# Fitting an antibody to a surface of mixed charge

A surface that mixes acidic and basic side chains is an awkward partner. Each charge that a binder covers loses some of its water, and a countercharge placed to compensate may repel the residue next door. The target here, a bacterial nucleotidyltransferase domain-containing protein, posed this problem to an antibody Fv.

Target sequence: MMYGLTDKQLVQIRQVLSRTPRLERAILFGSRAKGTNHPGSDVDLALFGESFALRDRFRLDNDLDDLDLPFTFDLLLYDQLTNPALRDHIDRVGVTLYEQTS

Starting heavy and light chains: VH: QVQLVQSGAEVKKPGASVKVSCKASGYTFTKSYLHWVRQAPGQGLEWMGRIYPNDGYTKYAPRLQDRVTMTRDTSTSTVYMELSSLRSEDTAVYYCARYSKDDGGSIHVWGQGTTVTVSS VL: DVVMTQSPLSLPVTLGQPASISCKSSQSLEDIDGYIFLNWFQQRPGQSPRRLIYKGSNRASGVPDRFSGSGSGTDFTLKISRVEAEDVGVYYCMQELEGPRTFGQGTRLEIK

This is the structural model for those sequences.
């Protein structure tokens, strides 16, 4: 079990991320990345991709929701962040959950 | 106004390395990907790779990946492209270009180009 | 890698006449939502490339309305309705959908 997720849950999440068009990286942050999470904690993902847009995030939201997991996802576009503290947090404690191989 | 200003022309011998700089201004440097594209004399355009200046994350064209390195210095808003083990076929004009998400996203602003000549 | 093939490679045109440049990709440049990841650039002699058309058909700011882009799937066209002297140069298509960015070979437009 990693980041408070079962192996099955992690595989399911990574499979959705891997088939998401234009997604280059997904960085886990927040309590699950720090190891301070509880079972109901959100899965917080910072999304990277030069061509990855808001419409792609919306589609990814729906695909992750369709997994019917016992927690929710908080997805954000890294290159649109305006909060310096949140950016610093992601940069310092973020863990790569997905990276596009090609 | 967005500008990309590149370093001056270089003459190199085969086997050497070259490092070309691209200084950006007029936008938040860390928020836009920068690309490198080269053009051999009388030839078309060849994409070399890109860098995300925020964290230095790179992707390179597979054909060049063993010889190209892209870096950045956020304190000077400058990206560098280094090409090693130079050959005569590396003689080209080297461009940096900014990807902009404005108006739907594409490579938009180009630097003035840097001529690199590789001759024995 | 996605292969981009332009035709013709050389295009002599009488001033004031239309011009048409074809660009074909080895795979579809449409995403699942139907957006097109095909751009056109103009390179005048001695200059850096300049963006003309993005996302298949959208004219970039400052580009005259005599330029238009069209196409879908694997077949794309750049048209100039009436060629002017300033249009001399090389025209490139480029795909931004998948893998390394790739360009067509270029079409050299000249006034005959």
């Amino acid at each position: 079990m990693m980041y408070g997720l079962t192996d099955k849950q992690l595989v399911q999440i990574r499979q959705v991320l891997s088939r998401t068009p234009r997604l280059e990286r997904a960085i886990l942050f927040g309590s699950r990345a720090k190891g301070t999470n509880h079972p109901g904690s959100d899965v917080d993902l910072a999304l990277f991709g030069e061509s990855f847009a808001l419409r792609d995030r919306f589609r990814l939201d729906n695909d992750l929701d369709d997994l019917d997991l016992p927690f929710t996802f908080d997805l954000l576009l890294y290159d649109q962040l305006t909060n310096p503290a949140l950016r610093d947090h992601i940069d310092r404690v973020g863990v790569t959950l997905y990276e596009q191989t090609s | 106004q967005v500008q990309l200003v590149q370093s001056g022309a270089e003459v190199k011998k085969p086997g050497a390395s070259v490092k070309v700089s691209c200084k950006a201004s007029g936008y938040t440097f860390t928020k836009s990907y920068l690309h490198w594209v080269r053009q051999a004399p009388g030839q078309g355009l060849e994409w070399m790779g890109r860098i995300y200046p925020n964290d230095g994350y790179t992707k390179y064209a597979p054909r060049l990946q063993d010889r190209v390195t892209m870096t950045r210095d956020t304190s000077t808003s400058t990206v560098y492209m280094e090409l090693s083990s130079l050959r005569s076929e590396d003689t080209a004009v080297y461009y940096c270009a900014r990807y902009s998400k404005d108006d739907g996203g594409s490579i938009h602003v180009w630097g003035q180009g840097t001529t690199v000549t590789v001759s024995s | 890698d996605v292969v981009m093939t332009q035709s013709p490679l050389s295009l002599p045109v009488t001033l004031g006449q239309p011009a048409s440049i074809s660009c074909k990709s080895s795979q579809s440049l449409e995403d699942i939502d139907g957006y097109i990841f095909l751009n056109w650039f103009q390179q005048r002699p001695g200059q850096s490339p300049r963006r003309l058309i993005y996302k298949g058909s959208n004219r970039a700011s400052g580009v005259p309305d005599r330029f238009s882009g069209s196409g879908s799937g694997t077949d794309f066209t750049l048209k100039i309705s009436r060629v002017e002297a300033e249009d001399v140069g090389v025209y490139y298509c480029m795909q931004e959908l998948e893998g390394p960015r790739t360009f067509g070979q270029g079409t050299r437009l000249e006034i005959k």

All structures and outcomes below were computed, and none was confirmed by experiment. Residues are numbered sequentially along each chain, without an antibody numbering scheme. Binder residues are labelled heavy or light, and all others belong to the target.

## The heavy-chain loops

The first mutant was heavy Tyr33→Arg + heavy Tyr52→Phe + heavy Asp55→Gly + light Phe37→Leu. At the start, heavy Tyr33 lay against the target's Glu50, heavy Tyr52 covered Phe48 and Tyr78, heavy Asp55 formed a salt bridge with Arg25, and light Phe37 rested on Arg22.

The predicted outcome was a large loss of affinity, so the starting sequence remained the working design, the one on which further edits were made. The mutant could not be placed reliably on the target. Losing aromatic surface together with an ion pair may have been responsible, but no single edit could be blamed.

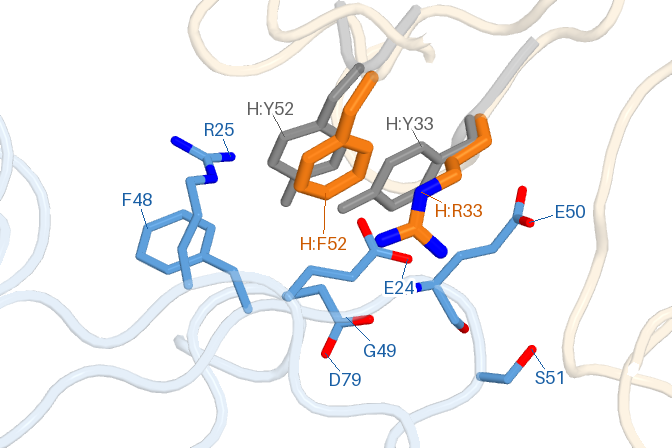
Heavy Tyr33→Arg + heavy Tyr52→Phe are overlaid on the earlier pose near Phe48, Glu50 and Asp79, with old side chains gray, new ones orange and target residues blue. These views use one predicted model apiece and draw its polar contacts as dashes; only those that persist from model to model count as bonds in the text.

Next came heavy Thr30→His + heavy Tyr52→Phe + heavy Pro53→Ala + heavy Lys101→Leu. Heavy Thr30 and heavy Pro53 had no steady partners, and heavy Tyr52 covered Phe48 and Tyr78. Heavy Lys101, in CDR-H3, paired with Asp79 and hydrogen-bonded to the backbone of Phe52.

With these edits, predicted affinity fell, and they were dropped. Heavy Phe52 kept the aromatic packing, heavy His30 grazed Arg87, and heavy Ala53 found no partner. Heavy Leu101 only brushed Glu50, Asp79 and Gln80, which made the lysine's lost polar bonds a plausible cause.

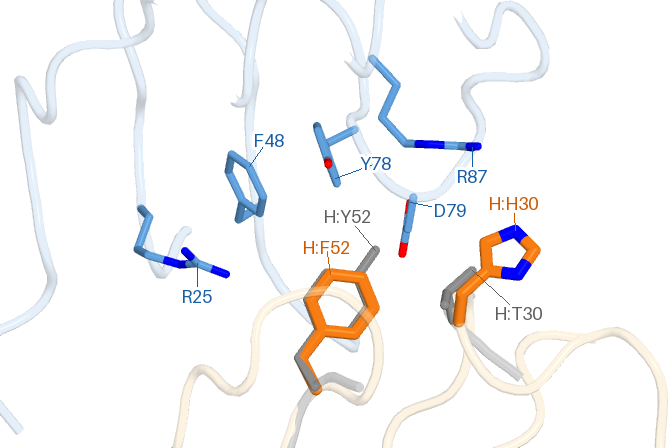
Heavy Tyr52→Phe + heavy Thr30→His are shown with target Phe48, Tyr78 and Arg87.

## The light-chain loops and the edges of the site

Light Leu97→Lys changed a CDR-L3 residue that just reached Arg22. The swap was predicted to leave an about equally good binder, and it was not kept. The lysine made no lasting contact, suggesting that this side chain contributed little to the interface.

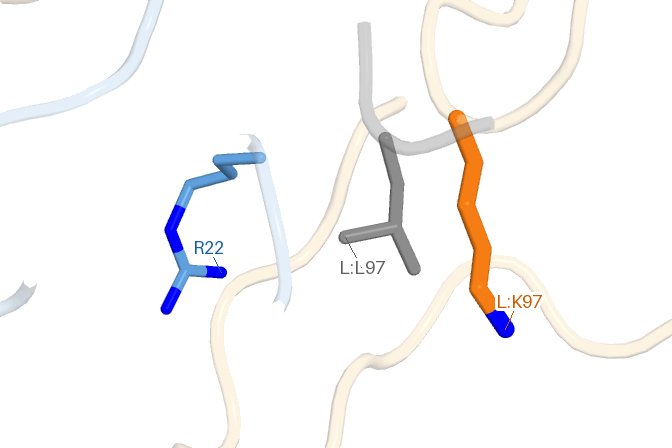
Light Leu97→Lys is shown beside target Arg22.

Heavy Lys59→Gln + light Ile32→Tyr replaced a lysine that hydrogen-bonded to Gln100 and an isoleucine that skimmed Arg59. In the prediction, this mutant performed far worse than the working design and was discarded. It gave no dependable binding geometry, so the contacts could not show whether the lost charge, the bulkier ring or both were at fault.

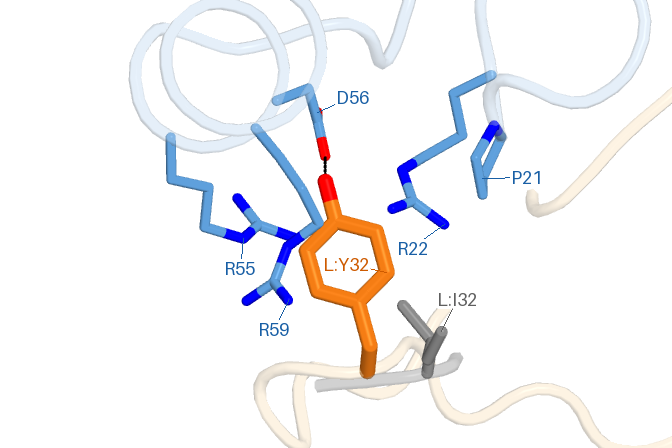
Light Ile32→Tyr is shown with target Arg22, Arg55, Asp56 and Arg59.

Light Gly99→Phe put a ring at a CDR-L3 position that had no steady contact with the target. The computed result was a gain of affinity, and the mutant became the working design.

The ring packed against Glu24, as heavy Lys59 now did, and heavy Lys101 gained a hydrogen bond to the backbone of Gly49. However, heavy Arg50 lost its packing and salt bridge with Glu50, and light Asp31 came near the like charge of Asp56. A glutamate's methylene groups offer nonpolar surface, and covering them probably helped to outweigh these costs.

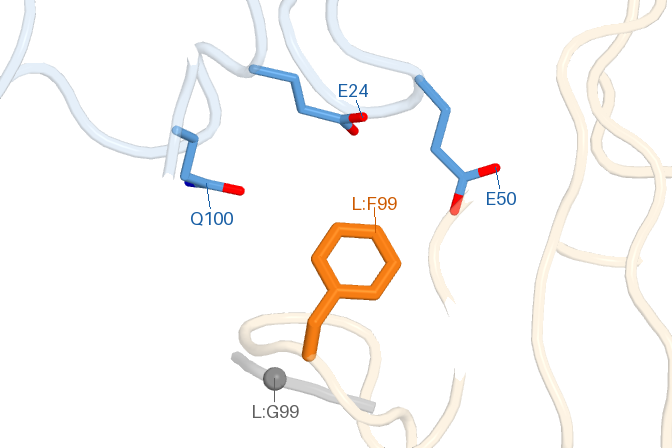
Light Gly99→Phe is shown with target Glu24, Glu50 and Gln100.

Heavy Asp103→Val + light Ile32→Arg followed. The aspartate had no regular partner, while the isoleucine by now lay against Arg59. With this pair, modelled affinity rose, and both edits were carried forward.

Heavy Val103 made no steady contact, and light Arg32 packed against Arg59 despite their like charges. Elsewhere, heavy Tyr33 gained packing and a hydrogen bond with Asp79, and heavy Arg50 recovered its salt bridge to Glu50. Arginines can stack, but the benefit may equally have come from these distant adjustments, and neither edit was tested alone.

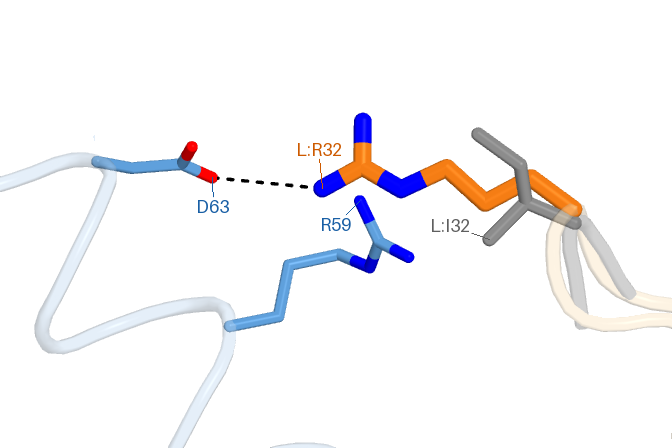
Light Ile32→Arg is shown with target Arg59 and Asp63.

The next mutant was heavy Ser32→Asp + heavy Leu34→Met + heavy Asn54→Ser + light Glu96→Asn. The first two positions made no persistent contact. Heavy Asn54 packed against Tyr78 and hydrogen-bonded to it, and light Glu96 grazed Ser51.

Swapping in these residues gave a stronger predicted binder, which became the working design. Light Asn96 formed a backbone hydrogen bond with Ser51, heavy Lys31 bonded to the backbone of Asp79, and light Asp33 settled against Arg55. Heavy Ser54 only brushed Tyr78 and Arg87, while heavy Asp32 and heavy Met34 stayed unengaged. The new bonds may have repaid the looser hold on Tyr78, though the credit belonged to the set as a whole.

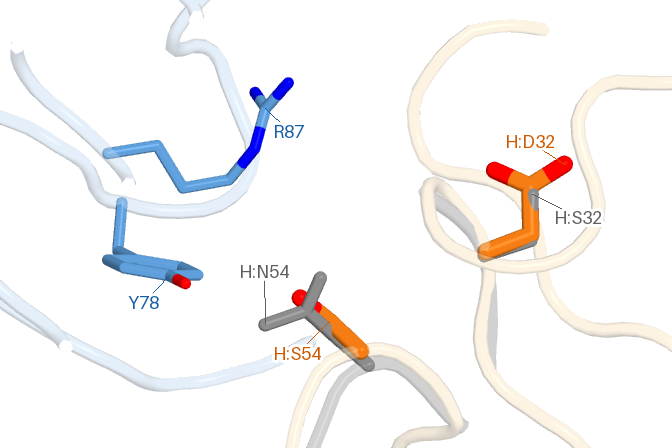
Heavy Asn54→Ser + heavy Ser32→Asp are shown with target Tyr78 and Arg87.

## The acidic patch at Glu24 and Glu50

Heavy Arg50→Leu exchanged a CDR-H2 arginine, salt-bridged to Glu24 and Glu50, for a branched hydrocarbon. The mutant was predicted to perform far worse than the working design and was set aside. No trustworthy complex emerged. Leucine presumably left the target's carboxylates without a needed countercharge.

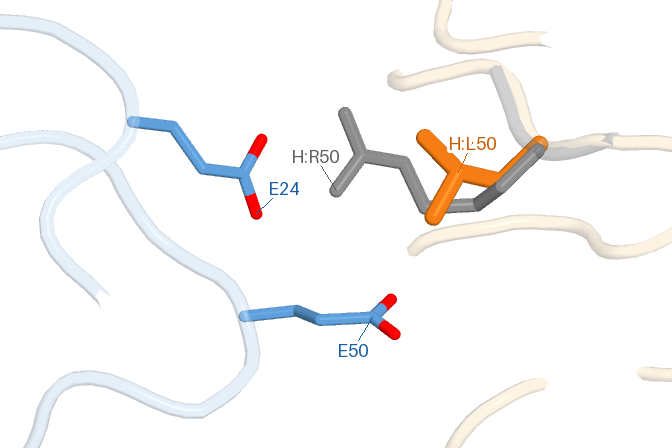
Heavy Arg50→Leu is overlaid on the earlier pose beside target Glu24 and Glu50.

Heavy Arg50→Tyr offered the same glutamates a ring and a hydroxyl in place of their salt bridges. The prediction was a large loss of affinity, and the arginine stayed. Again the binder had no well-defined placement. Tyrosine is large and can donate a hydrogen bond, so the two substitutions together suggested a need for arginine's charge and reach.

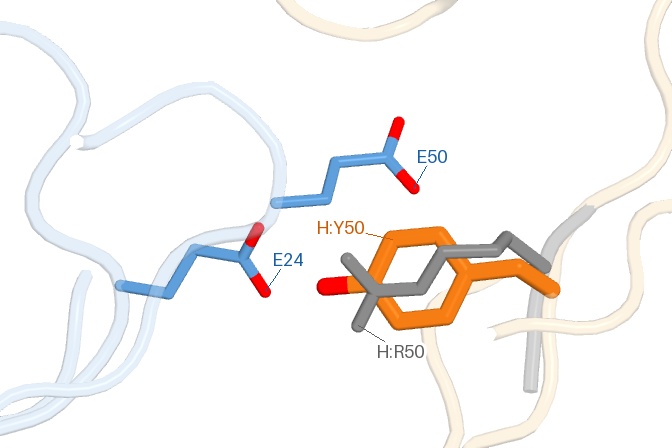
Heavy Arg50→Tyr is superimposed on the earlier pose with target Glu24 and Glu50.

A broader mutant combined heavy His35→Arg + heavy Arg50→Gly + heavy Lys101→Leu + light Phe37→Glu. Heavy His35 had hydrogen-bonded to Glu50, heavy Arg50 had bridged Glu24 and Glu50, and light Phe37 had rested on Arg22. Heavy Lys101 had engaged Gly49, Glu50, Phe52 and Asp79.

With these edits, computed affinity fell steeply, and none was retained. The modelled complex was too uncertain to reveal new contacts. An arginine at heavy position 35 apparently could not make up for everything removed around it.

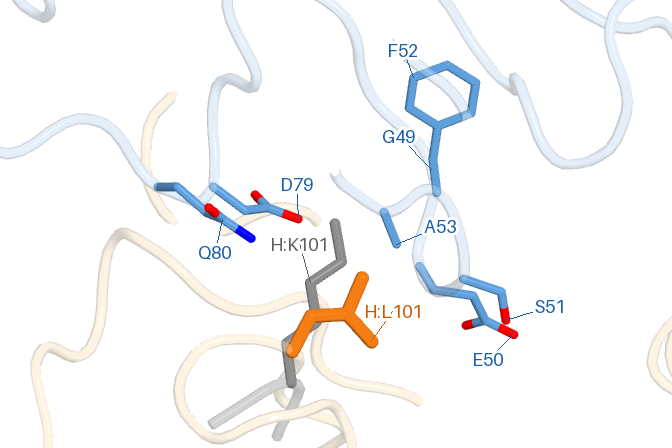
Heavy Lys101→Leu is shown with target Gly49, Glu50, Phe52 and Asp79.

## The strands bearing Arg25 and Glu99

Heavy His35→Tyr + heavy Asp55→Val + heavy Tyr57→Arg + light Asp31→Glu altered both chains. Heavy His35 had bonded to Glu50, and heavy Asp55 had paired with Arg25. Heavy Tyr57 had lain across Arg25 and Glu99, hydrogen-bonding to the latter, while light Asp31 had bridged Arg22 and Arg55.

These swaps left a much weaker predicted binder and were rejected. Heavy Tyr35 still bonded to Glu50, heavy Val55 packed against Phe48 and Tyr78, and light Glu31 paired with Arg22 and Arg59. Heavy Arg57 formed a salt bridge with Glu99 but also pressed against Arg25, which had thus traded an acidic neighbour for a basic one. That mismatch may have contributed, along with lost backbone hydrogen bonds between heavy Tyr99 and Glu50 and between light Asn96 and Ser51.

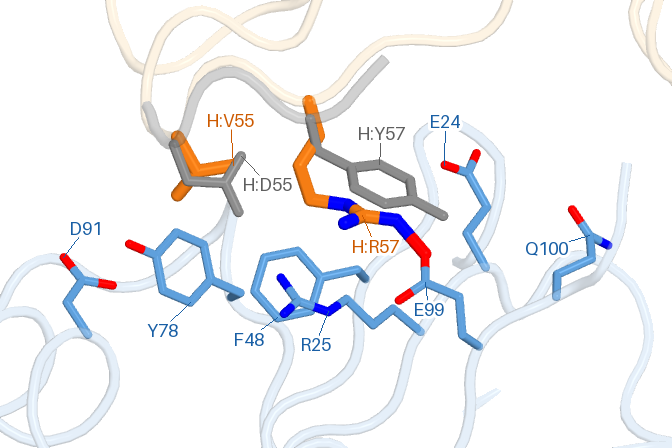
Heavy Tyr57→Arg + heavy Asp55→Val are shown with target Arg25, Phe48, Tyr78 and Glu99.

Heavy Tyr57→Phe removed only the hydroxyl from the residue that covered Arg25 and hydrogen-bonded to Glu99. In the model, the mutant performed about on par with the working design, which kept its tyrosine. Phenylalanine preserved the packing on both target residues without the hydrogen bond. That bond probably added little, as often happens when water can serve equally well.

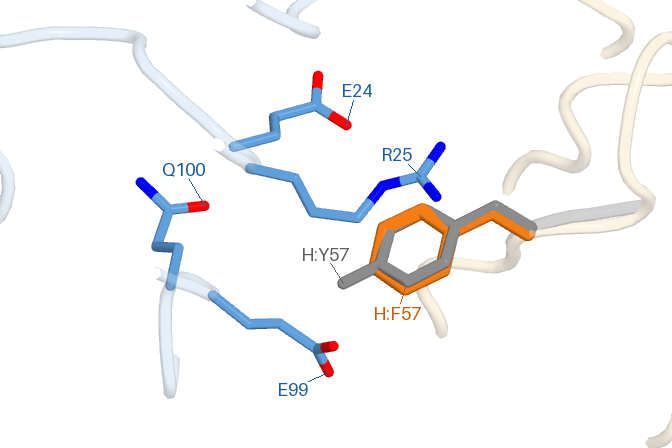
Heavy Tyr57→Phe is shown with target Arg25 and Glu99.

## The loop from Gly49 to Phe52

Heavy Lys101→Leu was then made alone. The lysine hydrogen-bonded to the backbones of Gly49 and Phe52, lay against Glu50 and Asp79, and formed a salt bridge with Asp79. The expected outcome was a large loss of affinity, and the lysine was retained.

Leucine kept only the packing on Asp79. Heavy Lys31 and heavy Tyr99 also lost their hydrogen bonds to the target backbone, although heavy Ser54 gained one to Arg87. An ammonium group can satisfy backbone carbonyls and a carboxylate at once, which a hydrocarbon cannot. This probably explained the loss, and it fitted both earlier mutants that carried the edit.

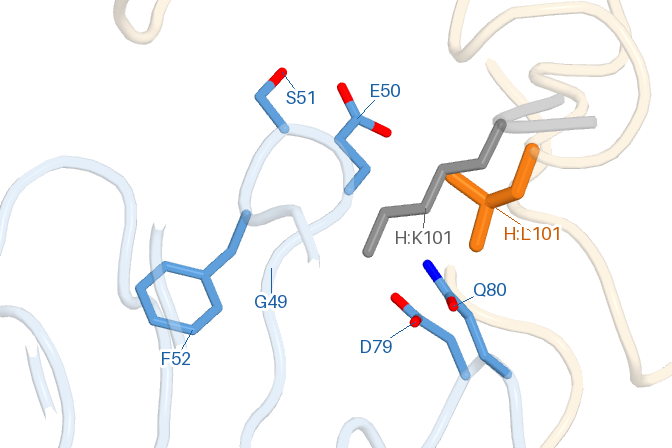
Heavy Lys101→Leu is shown beside target Asp79 and the Gly49 to Phe52 loop.

## The helix bearing Arg55 and Arg59

Heavy Arg50→Glu + light Asp33→Arg reversed two charges. Heavy Arg50 had paired with Glu24 and Glu50, while light Asp33 had paired with Arg59 and leaned on Arg55. With these reversals, predicted affinity dropped sharply, and the working design stood.

No reliable arrangement was found, plausibly because each new side chain faced its own charge. Since replacing heavy Arg50 alone had already been so costly, the share due to the light-chain edit remained unknown.

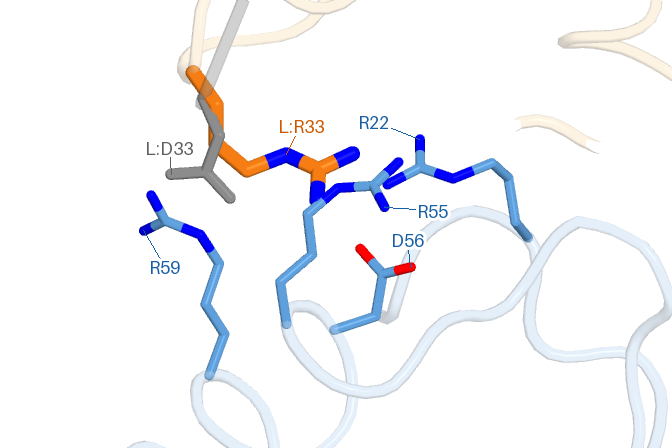
Light Asp33→Arg is overlaid on the earlier pose near target Arg55, Asp56 and Arg59.

Light Tyr35→Val shrank a CDR-L1 side chain that rested on Arg55. The swap was predicted to leave a binder of about equal strength, and it was not adopted. Valine still packed against Arg55, suggesting that this contact did not require a ring.

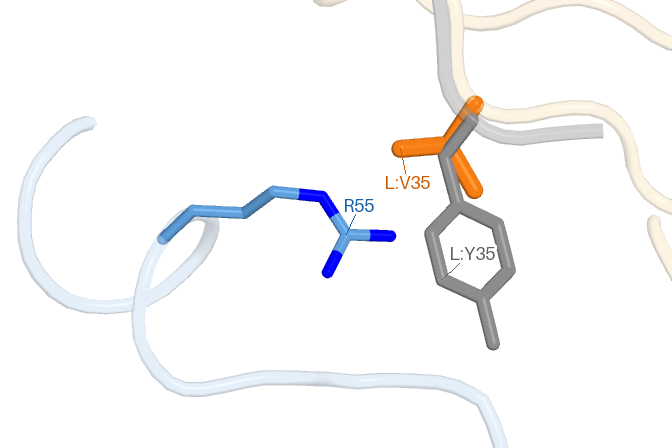
Light Tyr35→Val is shown beside target Arg55.

## The whole interface

The best design carried heavy Ser32→Asp + heavy Leu34→Met + heavy Asn54→Ser + heavy Asp103→Val + light Ile32→Arg + light Glu96→Asn + light Gly99→Phe. Its interface was modelled with confidence, and it was predicted to bind far better than the starting antibody.

Final heavy and light chains: VH: QVQLVQSGAEVKKPGASVKVSCKASGYTFTKDYMHWVRQAPGQGLEWMGRIYPSDGYTKYAPRLQDRVTMTRDTSTSTVYMELSSLRSEDTAVYYCARYSKDVGGSIHVWGQGTTVTVSS VL: DVVMTQSPLSLPVTLGQPASISCKSSQSLEDRDGYIFLNWFQQRPGQSPRRLIYKGSNRASGVPDRFSGSGSGTDFTLKISRVEAEDVGVYYCMQNLEFPRTFGQGTRLEIK

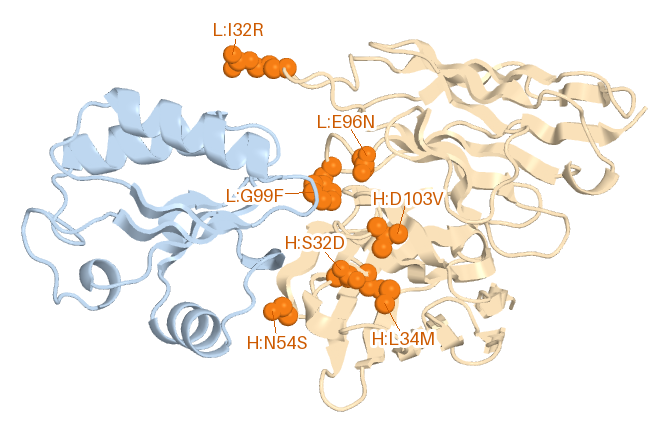
The final complex is shown with the target pale blue, the binder pale orange and side chains that differ from the start as orange spheres.

The predictions most clearly favored long, positive side chains at two positions: heavy Arg50 facing Glu24 and Glu50, and heavy Lys101 between Asp79 and the nearby loop backbone. They also favored a ring over glycine at light position 99, against Glu24. Heavy His35, heavy Tyr33, heavy Tyr99 and light Arg101 helped to surround Glu50.

The favored design met the target's arginines with acids at heavy 55, light 31 and light 33, and placed rings at heavy 52 and light 37, although none of these was tested singly. Heavy 57 accepted either tyrosine or phenylalanine, light 35 accepted valine, and light 97 accepted lysine.

The predictions argued against uncharged replacements for heavy Arg50 or heavy Lys101 and, less certainly, against positive charge beside Arg25. Like charges were not always costly, as light Arg32 beside Arg59 showed. Overall, the predictions favored keeping the charged network intact while adding packing and backbone hydrogen bonds around it.